The target is the IscU protein from Phytoplasma.

Target sequence: MLEINKLYRDLIIKHYQEPQNWGLSQDPDFINITNKNVSCGDSISLQIKILNSKLIDIKYETQACAICCASASLMSINFKNIEISKILEKINHFLAMINNQMYDETQLDKELLLFKHFINFPGRVTCISLPWKSLQELIKTHNKKSY

Starting minibinder sequence: HLSPEDKAEEREVFDEVYDLVDEAKKNSKNAEEFKKAFQAIRAEVLRKYPDFAERIGERRFERVGLGGYANMAIEQLELKEAQ

In silico complex, binder last:
Amino acid sequence: MLEINKLYRDLIIKHYQEPQNWGLSQDPDFINITNKNVSCGDSISLQIKILNSKLIDIKYETQACAICCASASLMSINFKNIEISKILEKINHFLAMINNQMYDETQLDKELLLFKHFINFPGRVTCISLPWKSLQELIKTHNKKSY
Amino acid sequence: HLSPEDKAEEREVFDEVYDLVDEAKKNSKNAEEFKKAFQAIRAEVLRKYPDFAERIGERRFERVGLGGYANMAIEQLELKEAQ
Repeated sequence: MLEINKLYRDLIIKHYQEPQNWGLSQDPDFINITNKNVSCGDSISLQIKILNSKLIDIKYETQACAICCASASLMSINFKNIEISKILEKINHFLAMINNQMYDETQLDKELLLFKHFINFPGRVTCISLPWKSLQELIKTHNKKSY
Repeated sequence: HLSPEDKAEEREVFDEVYDLVDEAKKNSKNAEEFKKAFQAIRAEVLRKYPDFAERIGERRFERVGLGGYANMAIEQLELKEAQ
């Protein structure tokens, strides 16, 4: 049955129209990544600032569908002042959730559970995943430079 | 940045398209019939909301998530056809 709860439709539209943490910074302390989803054309430029192994700031800009924009906005508000190892753990649970794999629901804020409604739609899962995979890649690249 | 009026209009468009797509899915026998219905929905919405249409252009209608909802309906109808 194709039905998105009215509440979840409103949440997607809100974060599309009023995205949190949107707008790239010129501060050289940000590390950055740009990724594009070739299949749907969605793109994200993502910046984070890491201090003492914590994500202390996050900025981004998207050119993407409403669902991807909402995913990026919701992601961005969940991780400020969180240790990067814990962020990676939470990303794994989110990606497992939208790929219909085992995950710990208590690791994810309730608003993020709206994305479960898209697990049977691979094109939507790809869009939803883009911000989260980009953050994961950016953190992992940062950690590799430490070696 | 959209004005409050443009945001409210955009919200109204999203709600209307979602409802029209849900109805078209219920009334369509298969994905091909739904695709025709969706093209009519798209054309009517762009006509009804000329300021919205100008802001997004025809090819951006699908990218703002409205075509994505239609694609979900198509996928469900195609799955039903395969059963």

All structures and changes in binding described here are computed predictions, not laboratory measurements.

## Candidate 1

Problem: In the binder's helix 4, what follows from mutating Val64 to Ser and Ala73 to Lys?

Solution: A predicted loss, so the starting design remains the parent. Val64 only grazes target Tyr16, as Ala73 does target Leu2. The mutant cannot be placed reliably on the target, so contacts do not reveal which polar replacement hurts.

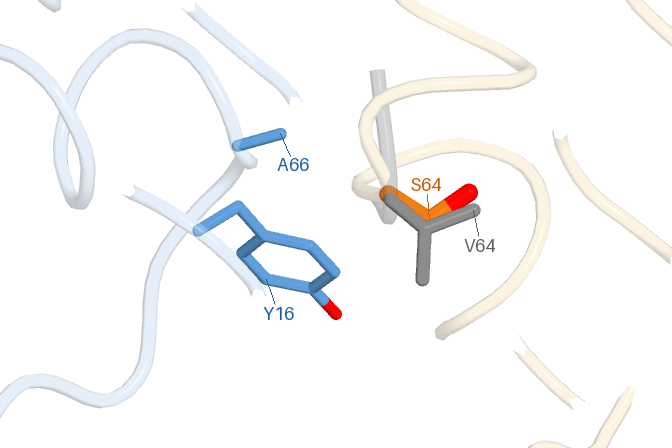
Val64 to Ser near target Tyr16 and Ala66, with the old side chain gray, the new one orange and target residues blue. Dashes in these pictures mark polar contacts in a single prediction; the description keeps to bonds found in a majority of the models.

## Candidate 2

Problem: How does Met72 to Leu, in helix 4, fare?

Solution: It ranks far higher and becomes the parent. Met72 lies against target Leu2, Phe118, Phe121 and Arg124, whereas Leu72 meets target Ile4 and Tyr8 as the binder shifts. Binder Tyr69 also picks up target Asn5 and Tyr8. Leucine is hydrophobic like methionine but shorter and branched, which probably seats the helix better on this largely nonpolar patch.

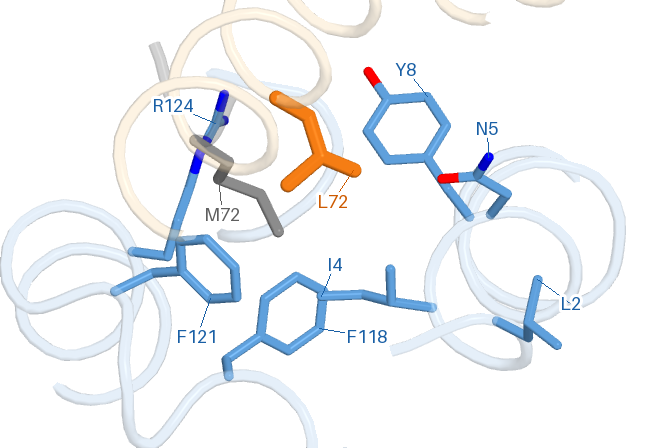
Met72 to Leu among target Leu2, Ile4, Tyr8, Phe118, Phe121 and Arg124.

## Candidate 3

Problem: What do Glu10 to Arg and Arg11 to His do in helix 1?

Solution: They bring a large predicted loss and are dropped. In the parent, Glu10 hydrogen-bonds to target Gln17 and Arg11 rests against it. Arg10 bonds to that residue's backbone instead, His11 hardly reaches it, and binder Lys7 loses its backbone hydrogen bond to it. The hold on Gln17 seems sensitive to geometry, though either mutation could be responsible.

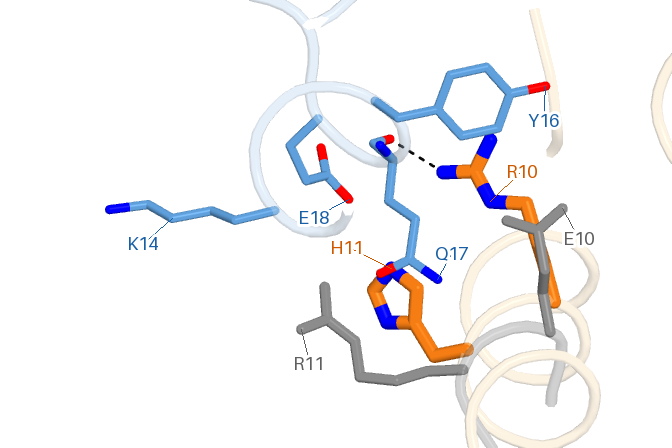
Arg11 to His and Glu10 to Arg beside target Tyr16, Gln17 and Glu18.

## Candidate 4

Problem: Where does a candidate with Glu10 to Asp and Tyr18 to Pro, both in helix 1, rank?

Solution: Far lower, and the parent stays. Glu10 bonds to target Gln17 and Tyr18 lies on target Arg9 and Ile13, but the mutant yields no dependable complex. Proline removes the aromatic ring and may break the helix, while the shorter aspartate could also contribute.

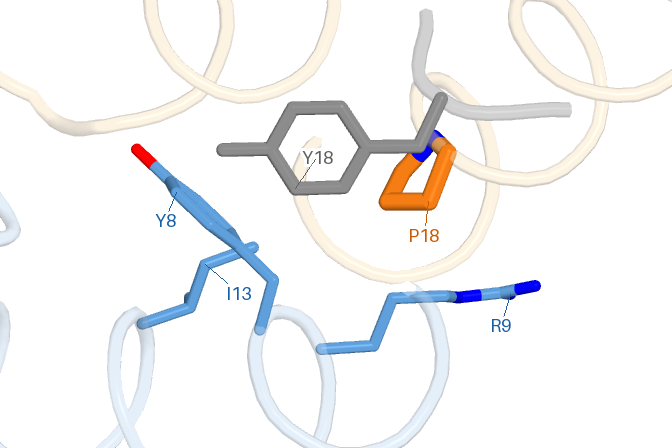
Tyr18 to Pro near target Tyr8, Arg9 and Ile13.

## Candidate 5

Problem: Helix 4 takes Asn71 to Ser and Gln76 to Gly. What is the effect?

Solution: The rank is essentially unchanged, and neither is kept. Ser71 hydrogen-bonds to target Arg124, which Asn71 only brushes. Gly76 gives up glutamine's hydrogen bond to target Asn5 and most of its contact with target Phe121. The effects may cancel, or both may be small.

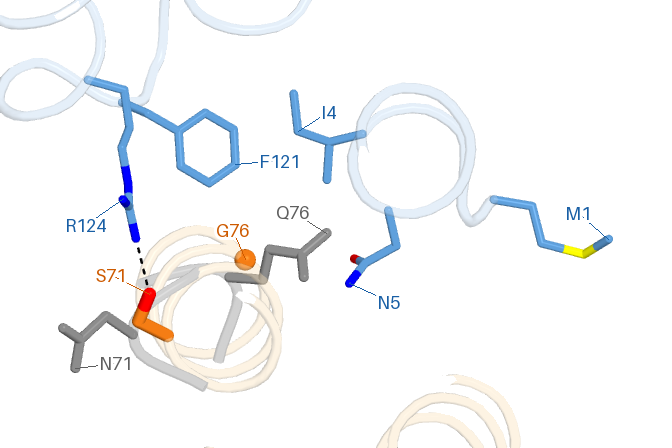
Gln76 to Gly and Asn71 to Ser with target Asn5, Phe121 and Arg124.

## Candidate 6

Problem: What comes of combining Arg63 to Lys, Gly68 to Leu, Tyr69 to Phe and Leu79 to Arg along helix 4?

Solution: A predicted gain, and all four carry forward. The binder repositions, and Leu68 reaches target Ile67, adding nonpolar contact that glycine cannot offer. Phe69 keeps target Arg9 but trades Asn5 and Tyr8 for Leu2. Arg79 hydrogen-bonds to the backbone of target Asn120, replacing leucine's contact with Phe121, while Lys63 loses arginine's bond to the backbone of target Ala64. Better hydrophobic packing is a plausible cause, but no mutation is isolated.

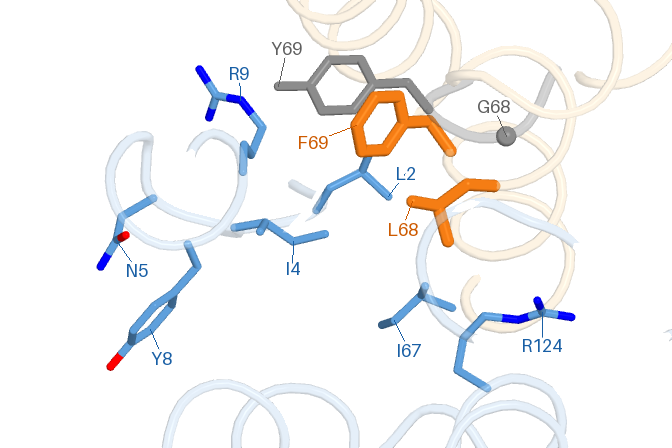
Tyr69 to Phe and Gly68 to Leu among target Leu2, Asn5, Tyr8, Arg9 and Ile67.

## Candidate 7

Problem: How does the design respond to Val64 to Gly and Glu75 to Asp in helix 4?

Solution: It ranks higher, giving a new parent. Gly64 surrenders most of valine's contact with target Tyr16. Asp75 stays against target Phe121 and exchanges a hydrogen bond to the Gly123 backbone for a salt bridge with target Arg124. Binder Val21 also gains target Leu2. Either the charge pair or the extra room at position 64 could explain the result.

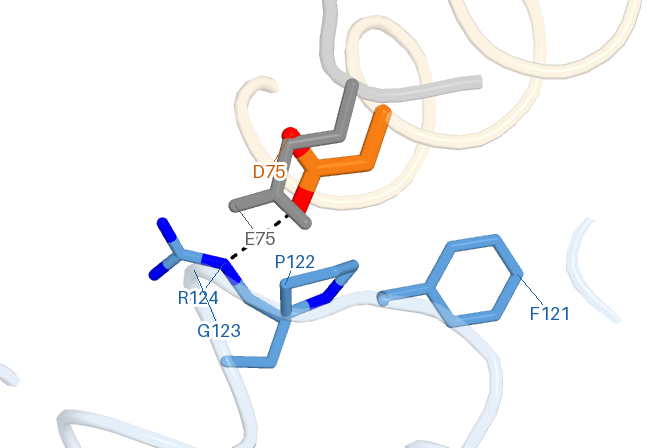
Glu75 to Asp beside target Phe121, Gly123 and Arg124.

## Candidate 8

Problem: What is the effect of Tyr18 to Met in helix 1?

Solution: The predicted loss is large, so tyrosine stays. Tyr18 packs against target Leu2 and Arg9 and hydrogen-bonds to the backbone of Glu3 and Ile4. Met18 retains only Arg9, and binder Val21 and Asp22 lose their packing on target Leu2 and Met1, respectively. A broad ring tipped with a hydroxyl appears to hold the target's N-terminal loop in a way that flexible methionine cannot.

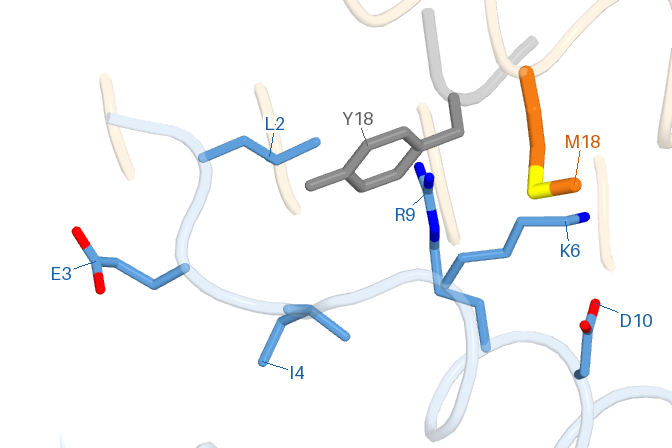
Tyr18 to Met with target Leu2, Glu3, Ile4 and Arg9.

## Candidate 9

Problem: How do Asp15 to Ser and Asp22 to Glu, in helix 1, compare with the parent?

Solution: They rank far lower and are discarded. Asp15 pairs with target Lys6, though close to the like-charged target Asp10. Asp22 fits against target Met1 and Leu2 and bonds to the Leu2 backbone. Removing one charge and moving another outward may disturb these contacts, but the mutant has no trustworthy placement to confirm it.

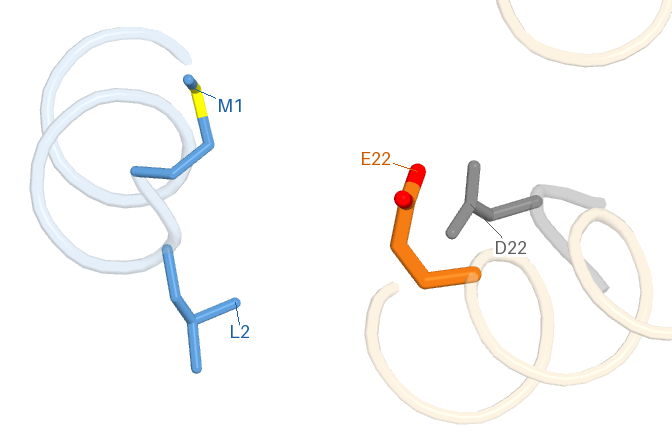
Asp22 to Glu beside target Met1 and Leu2.

## Candidate 10

Problem: What happens with Gly65 to Val and Asp75 to Glu in helix 4?

Solution: A predicted gain makes this the parent. Glu75 keeps aspartate's contact with target Phe121 and its salt bridge to Arg124, adding hydrogen bonds to the target backbone at Gly123 and Arg124. Position 65 has no lasting target contact either way, though valine may stiffen the helix. Since Candidate 7 gains with the opposite swap at 75, glutamate is not necessarily superior; the accompanying mutations may matter.

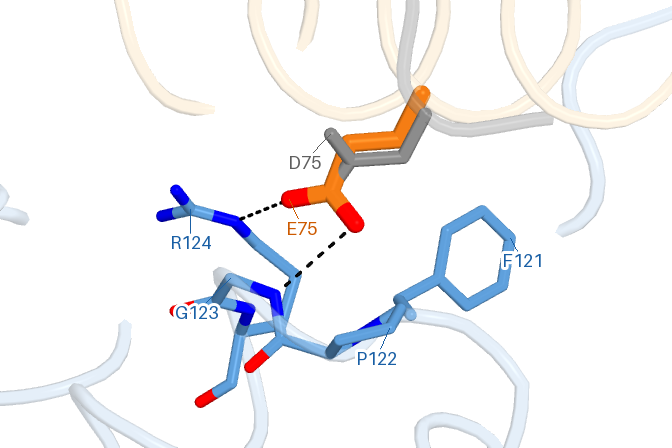
Asp75 to Glu with target Phe121, Gly123 and Arg124.

## Candidate 11

Problem: Helix 4 receives Lys63 to Arg, Leu68 to Lys, Phe69 to Asp and Leu72 to Tyr. How does it rank?

Solution: Far lower, leaving the parent in place. Leu68 covers target Ile12, Ala66 and Ile67; Phe69 covers target Leu2 and Arg9; Leu72 covers target Ile4, Phe118, Phe121 and Arg124. In the shifted mutant, Arg63 and Lys68 scarcely meet the target, Asp69 pairs with target Arg124, and Tyr72 moves to target Cys127. Added charge and bulk probably dismantle the hydrophobic centre of the interface.

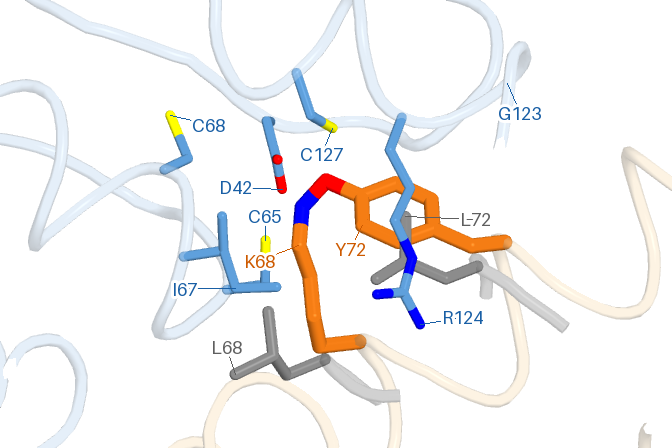
Leu72 to Tyr and Leu68 to Lys near target Asp42, Cys65, Ile67 and Cys127, with the old binder overlaid on the new pose.

## Candidate 12

Problem: What does Glu10 to Ala do in helix 1?

Solution: It causes a large predicted loss and is not kept. Ala10 still touches target Gln17, but a methyl group cannot make glutamate's hydrogen bond. Binder Lys7 also lets go of Gln17, and binder Arg11 leaves target Ile13. This lone mutation suggests that Glu10 aligns the neighbouring stretch of helix.

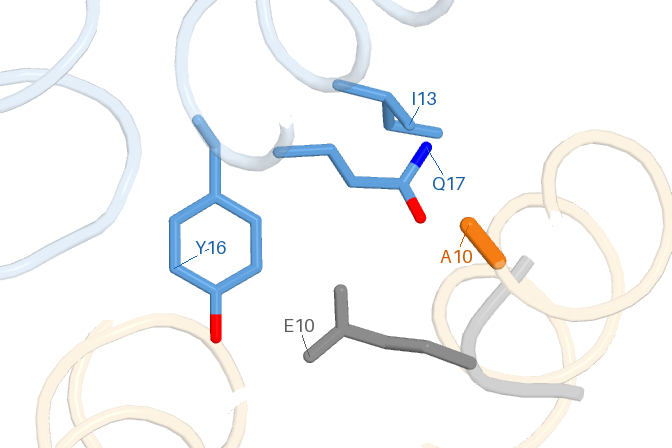
Glu10 to Ala near target Ile13, Tyr16 and Gln17.

## Candidate 13

Problem: Where does Lys63 to Ile, in helix 4, leave the design?

Solution: About level with the parent, which is retained. Lys63 forms a salt bridge with target Asp42 and a hydrogen bond to the Cys40 backbone, whereas Ile63 leans on target Cys65. The nonpolar contact may compensate, or the polar ones may be worth little in competition with water.

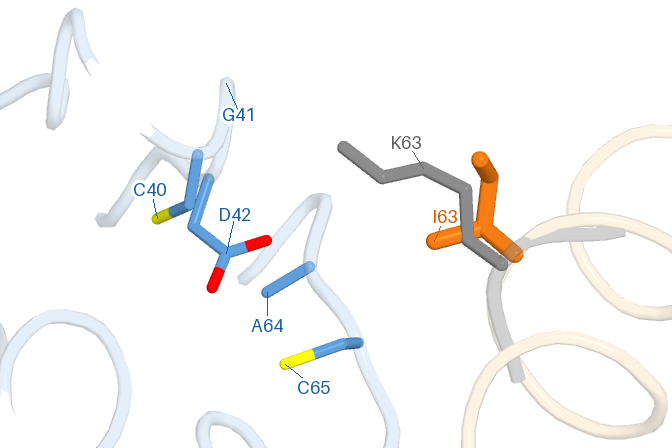
Lys63 to Ile among target Cys40, Asp42 and Cys65.

## Candidate 14

Problem: What results from Arg59 to Asn and Gly64 to Leu in helix 4?

Solution: The candidate ranks far lower and is set aside. Arg59 hydrogen-bonds to the backbone of target Gly41 and to both backbone and side chain of target Gln63. Asn59 makes no persistent contact, presumably for lack of reach. Leu64 settles on target Tyr16 while binder Phe14 loses it, so crowding may contribute too.

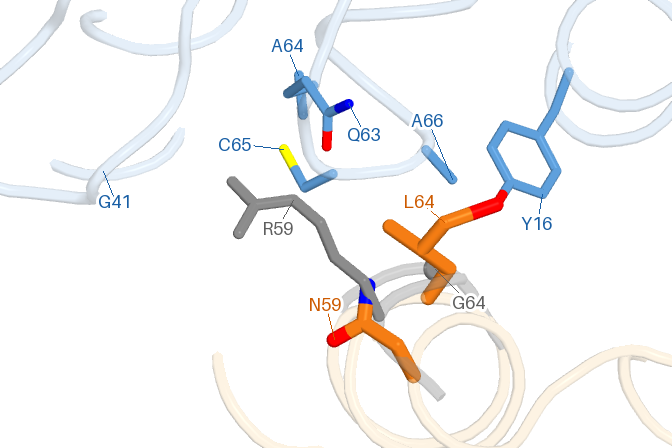
Gly64 to Leu and Arg59 to Asn with target Tyr16, Gly41 and Gln63.

## Candidate 15

Problem: How do Asp22 to Gly in helix 1 and Arg60 to Leu in helix 4 fare together?

Solution: With a large predicted loss, neither carries forward. Gly22 abandons aspartate's contacts with target Met1 and Leu2, and Leu60 lacks arginine's packing against target Tyr16. Binder Tyr18 and Val21 also stop packing against target Leu2. Two separate parts of the interface seem to loosen, and their shares cannot be separated.

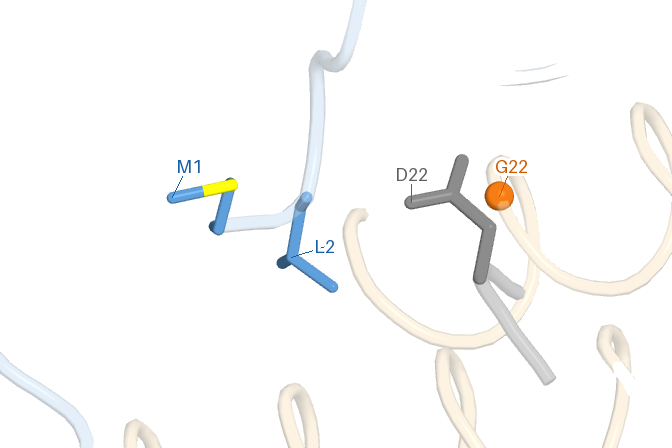
Asp22 to Gly beside target Met1 and Leu2.

## Candidate 16

Problem: What is predicted for Arg59 to Met with Lys63 to Pro in helix 4?

Solution: A large loss, so the parent stands. Met59 cannot reproduce arginine's hydrogen bonds to target Gly41 and Gln63. Pro63 gives up target Cys40 and Asp42 and only skims Cys65. Because isoleucine is tolerated at 63, the missing Arg59 or proline's strain on the helix is a likelier cause than the missing lysine.

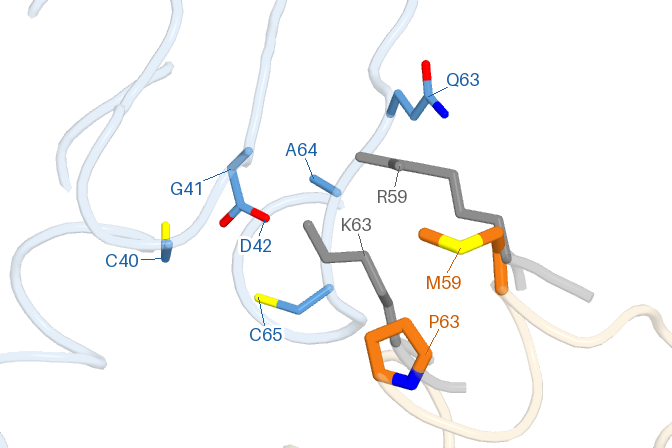
Lys63 to Pro and Arg59 to Met near target Cys40, Gly41, Asp42, Gln63 and Cys65.

## Candidate 17

Problem: How does Lys26 to Ser in helix 1, paired with Asn71 to Asp in helix 4, rank?

Solution: Lower, and the parent is kept. Both lysine and serine at 26 merely graze target Met1. Asn71 rests on target Arg124, but Asp71 largely withdraws, forming no salt bridge despite its opposite charge. Binder Arg11 also loses its pairing with target Asp10. These scattered changes offer no clear explanation.

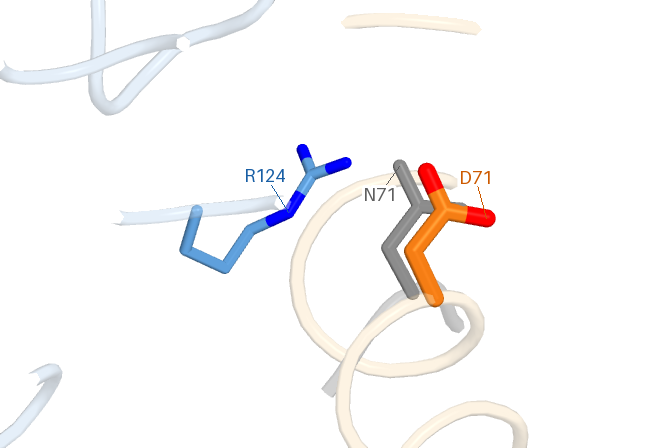
Asn71 to Asp beside target Arg124.

## Candidate 18

Problem: What follows from Lys7 to Gln and Arg11 to Tyr in helix 1, plus Ala73 to Leu and Gln76 to Asn in helix 4?

Solution: The candidate ranks far lower and is not adopted. Gln7 and Tyr11 make hydrogen bonds but forfeit salt bridges to target Glu18 and Asp10, respectively. Asn76 keeps target Phe121 while losing glutamine's contacts with Met1, Leu2 and Glu3, and Leu73 finds no stable partner. Lost charge pairing may matter, especially as an earlier parent tolerates glycine at 76, but no mutation is tested alone.

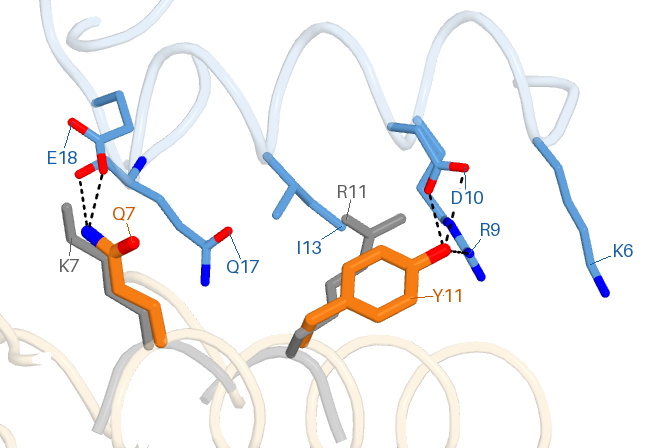
Arg11 to Tyr and Lys7 to Gln with target Arg9, Asp10, Ile13, Gln17 and Glu18.

## What the predictions favor

The best design is Candidate 10, which ranks far higher than the start and has a confidently predicted interface. It carries Arg63 to Lys, Val64 to Gly, Gly65 to Val, Gly68 to Leu, Tyr69 to Phe, Met72 to Leu and Leu79 to Arg.

Final sequence: HLSPEDKAEEREVFDEVYDLVDEAKKNSKNAEEFKKAFQAIRAEVLRKYPDFAERIGERRFEKGVLGLFANLAIEQLERKEAQ

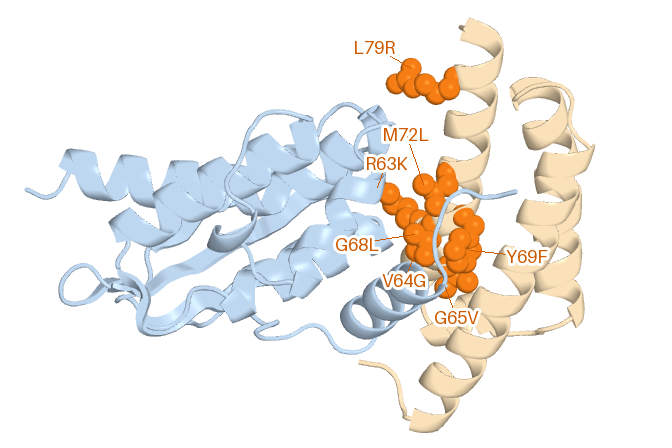
The final complex, with the target pale blue, the binder pale orange and side chains that differ from the start as orange spheres.

The predictions favor a hydrophobic centre on binder helix 4. Leu72, facing target Ile4, Phe118 and Phe121, has the clearest individual support, while Leu68 and Phe69 are supported as part of a group. Polar binder residues flank this centre: a long hydrogen-bond donor, Arg59, reaches target Gly41 and Gln63, and an acid at 75 meets target Arg124. Position 63 accepts either lysine or isoleucine.

On helix 1, single mutations support Glu10 for hydrogen bonding to target Gln17, and aromatic Tyr18 against target Leu2 and Arg9. Combined mutations suggest keeping binder Asp22 at the target's N-terminus, and positive charges at 7 and 11 opposite target Glu18 and Asp10.

The predictions disfavor trimming these anchors and, on evidence from combined mutations, placing charge in the hydrophobic centre, leucine at 64 or proline within either contacting helix.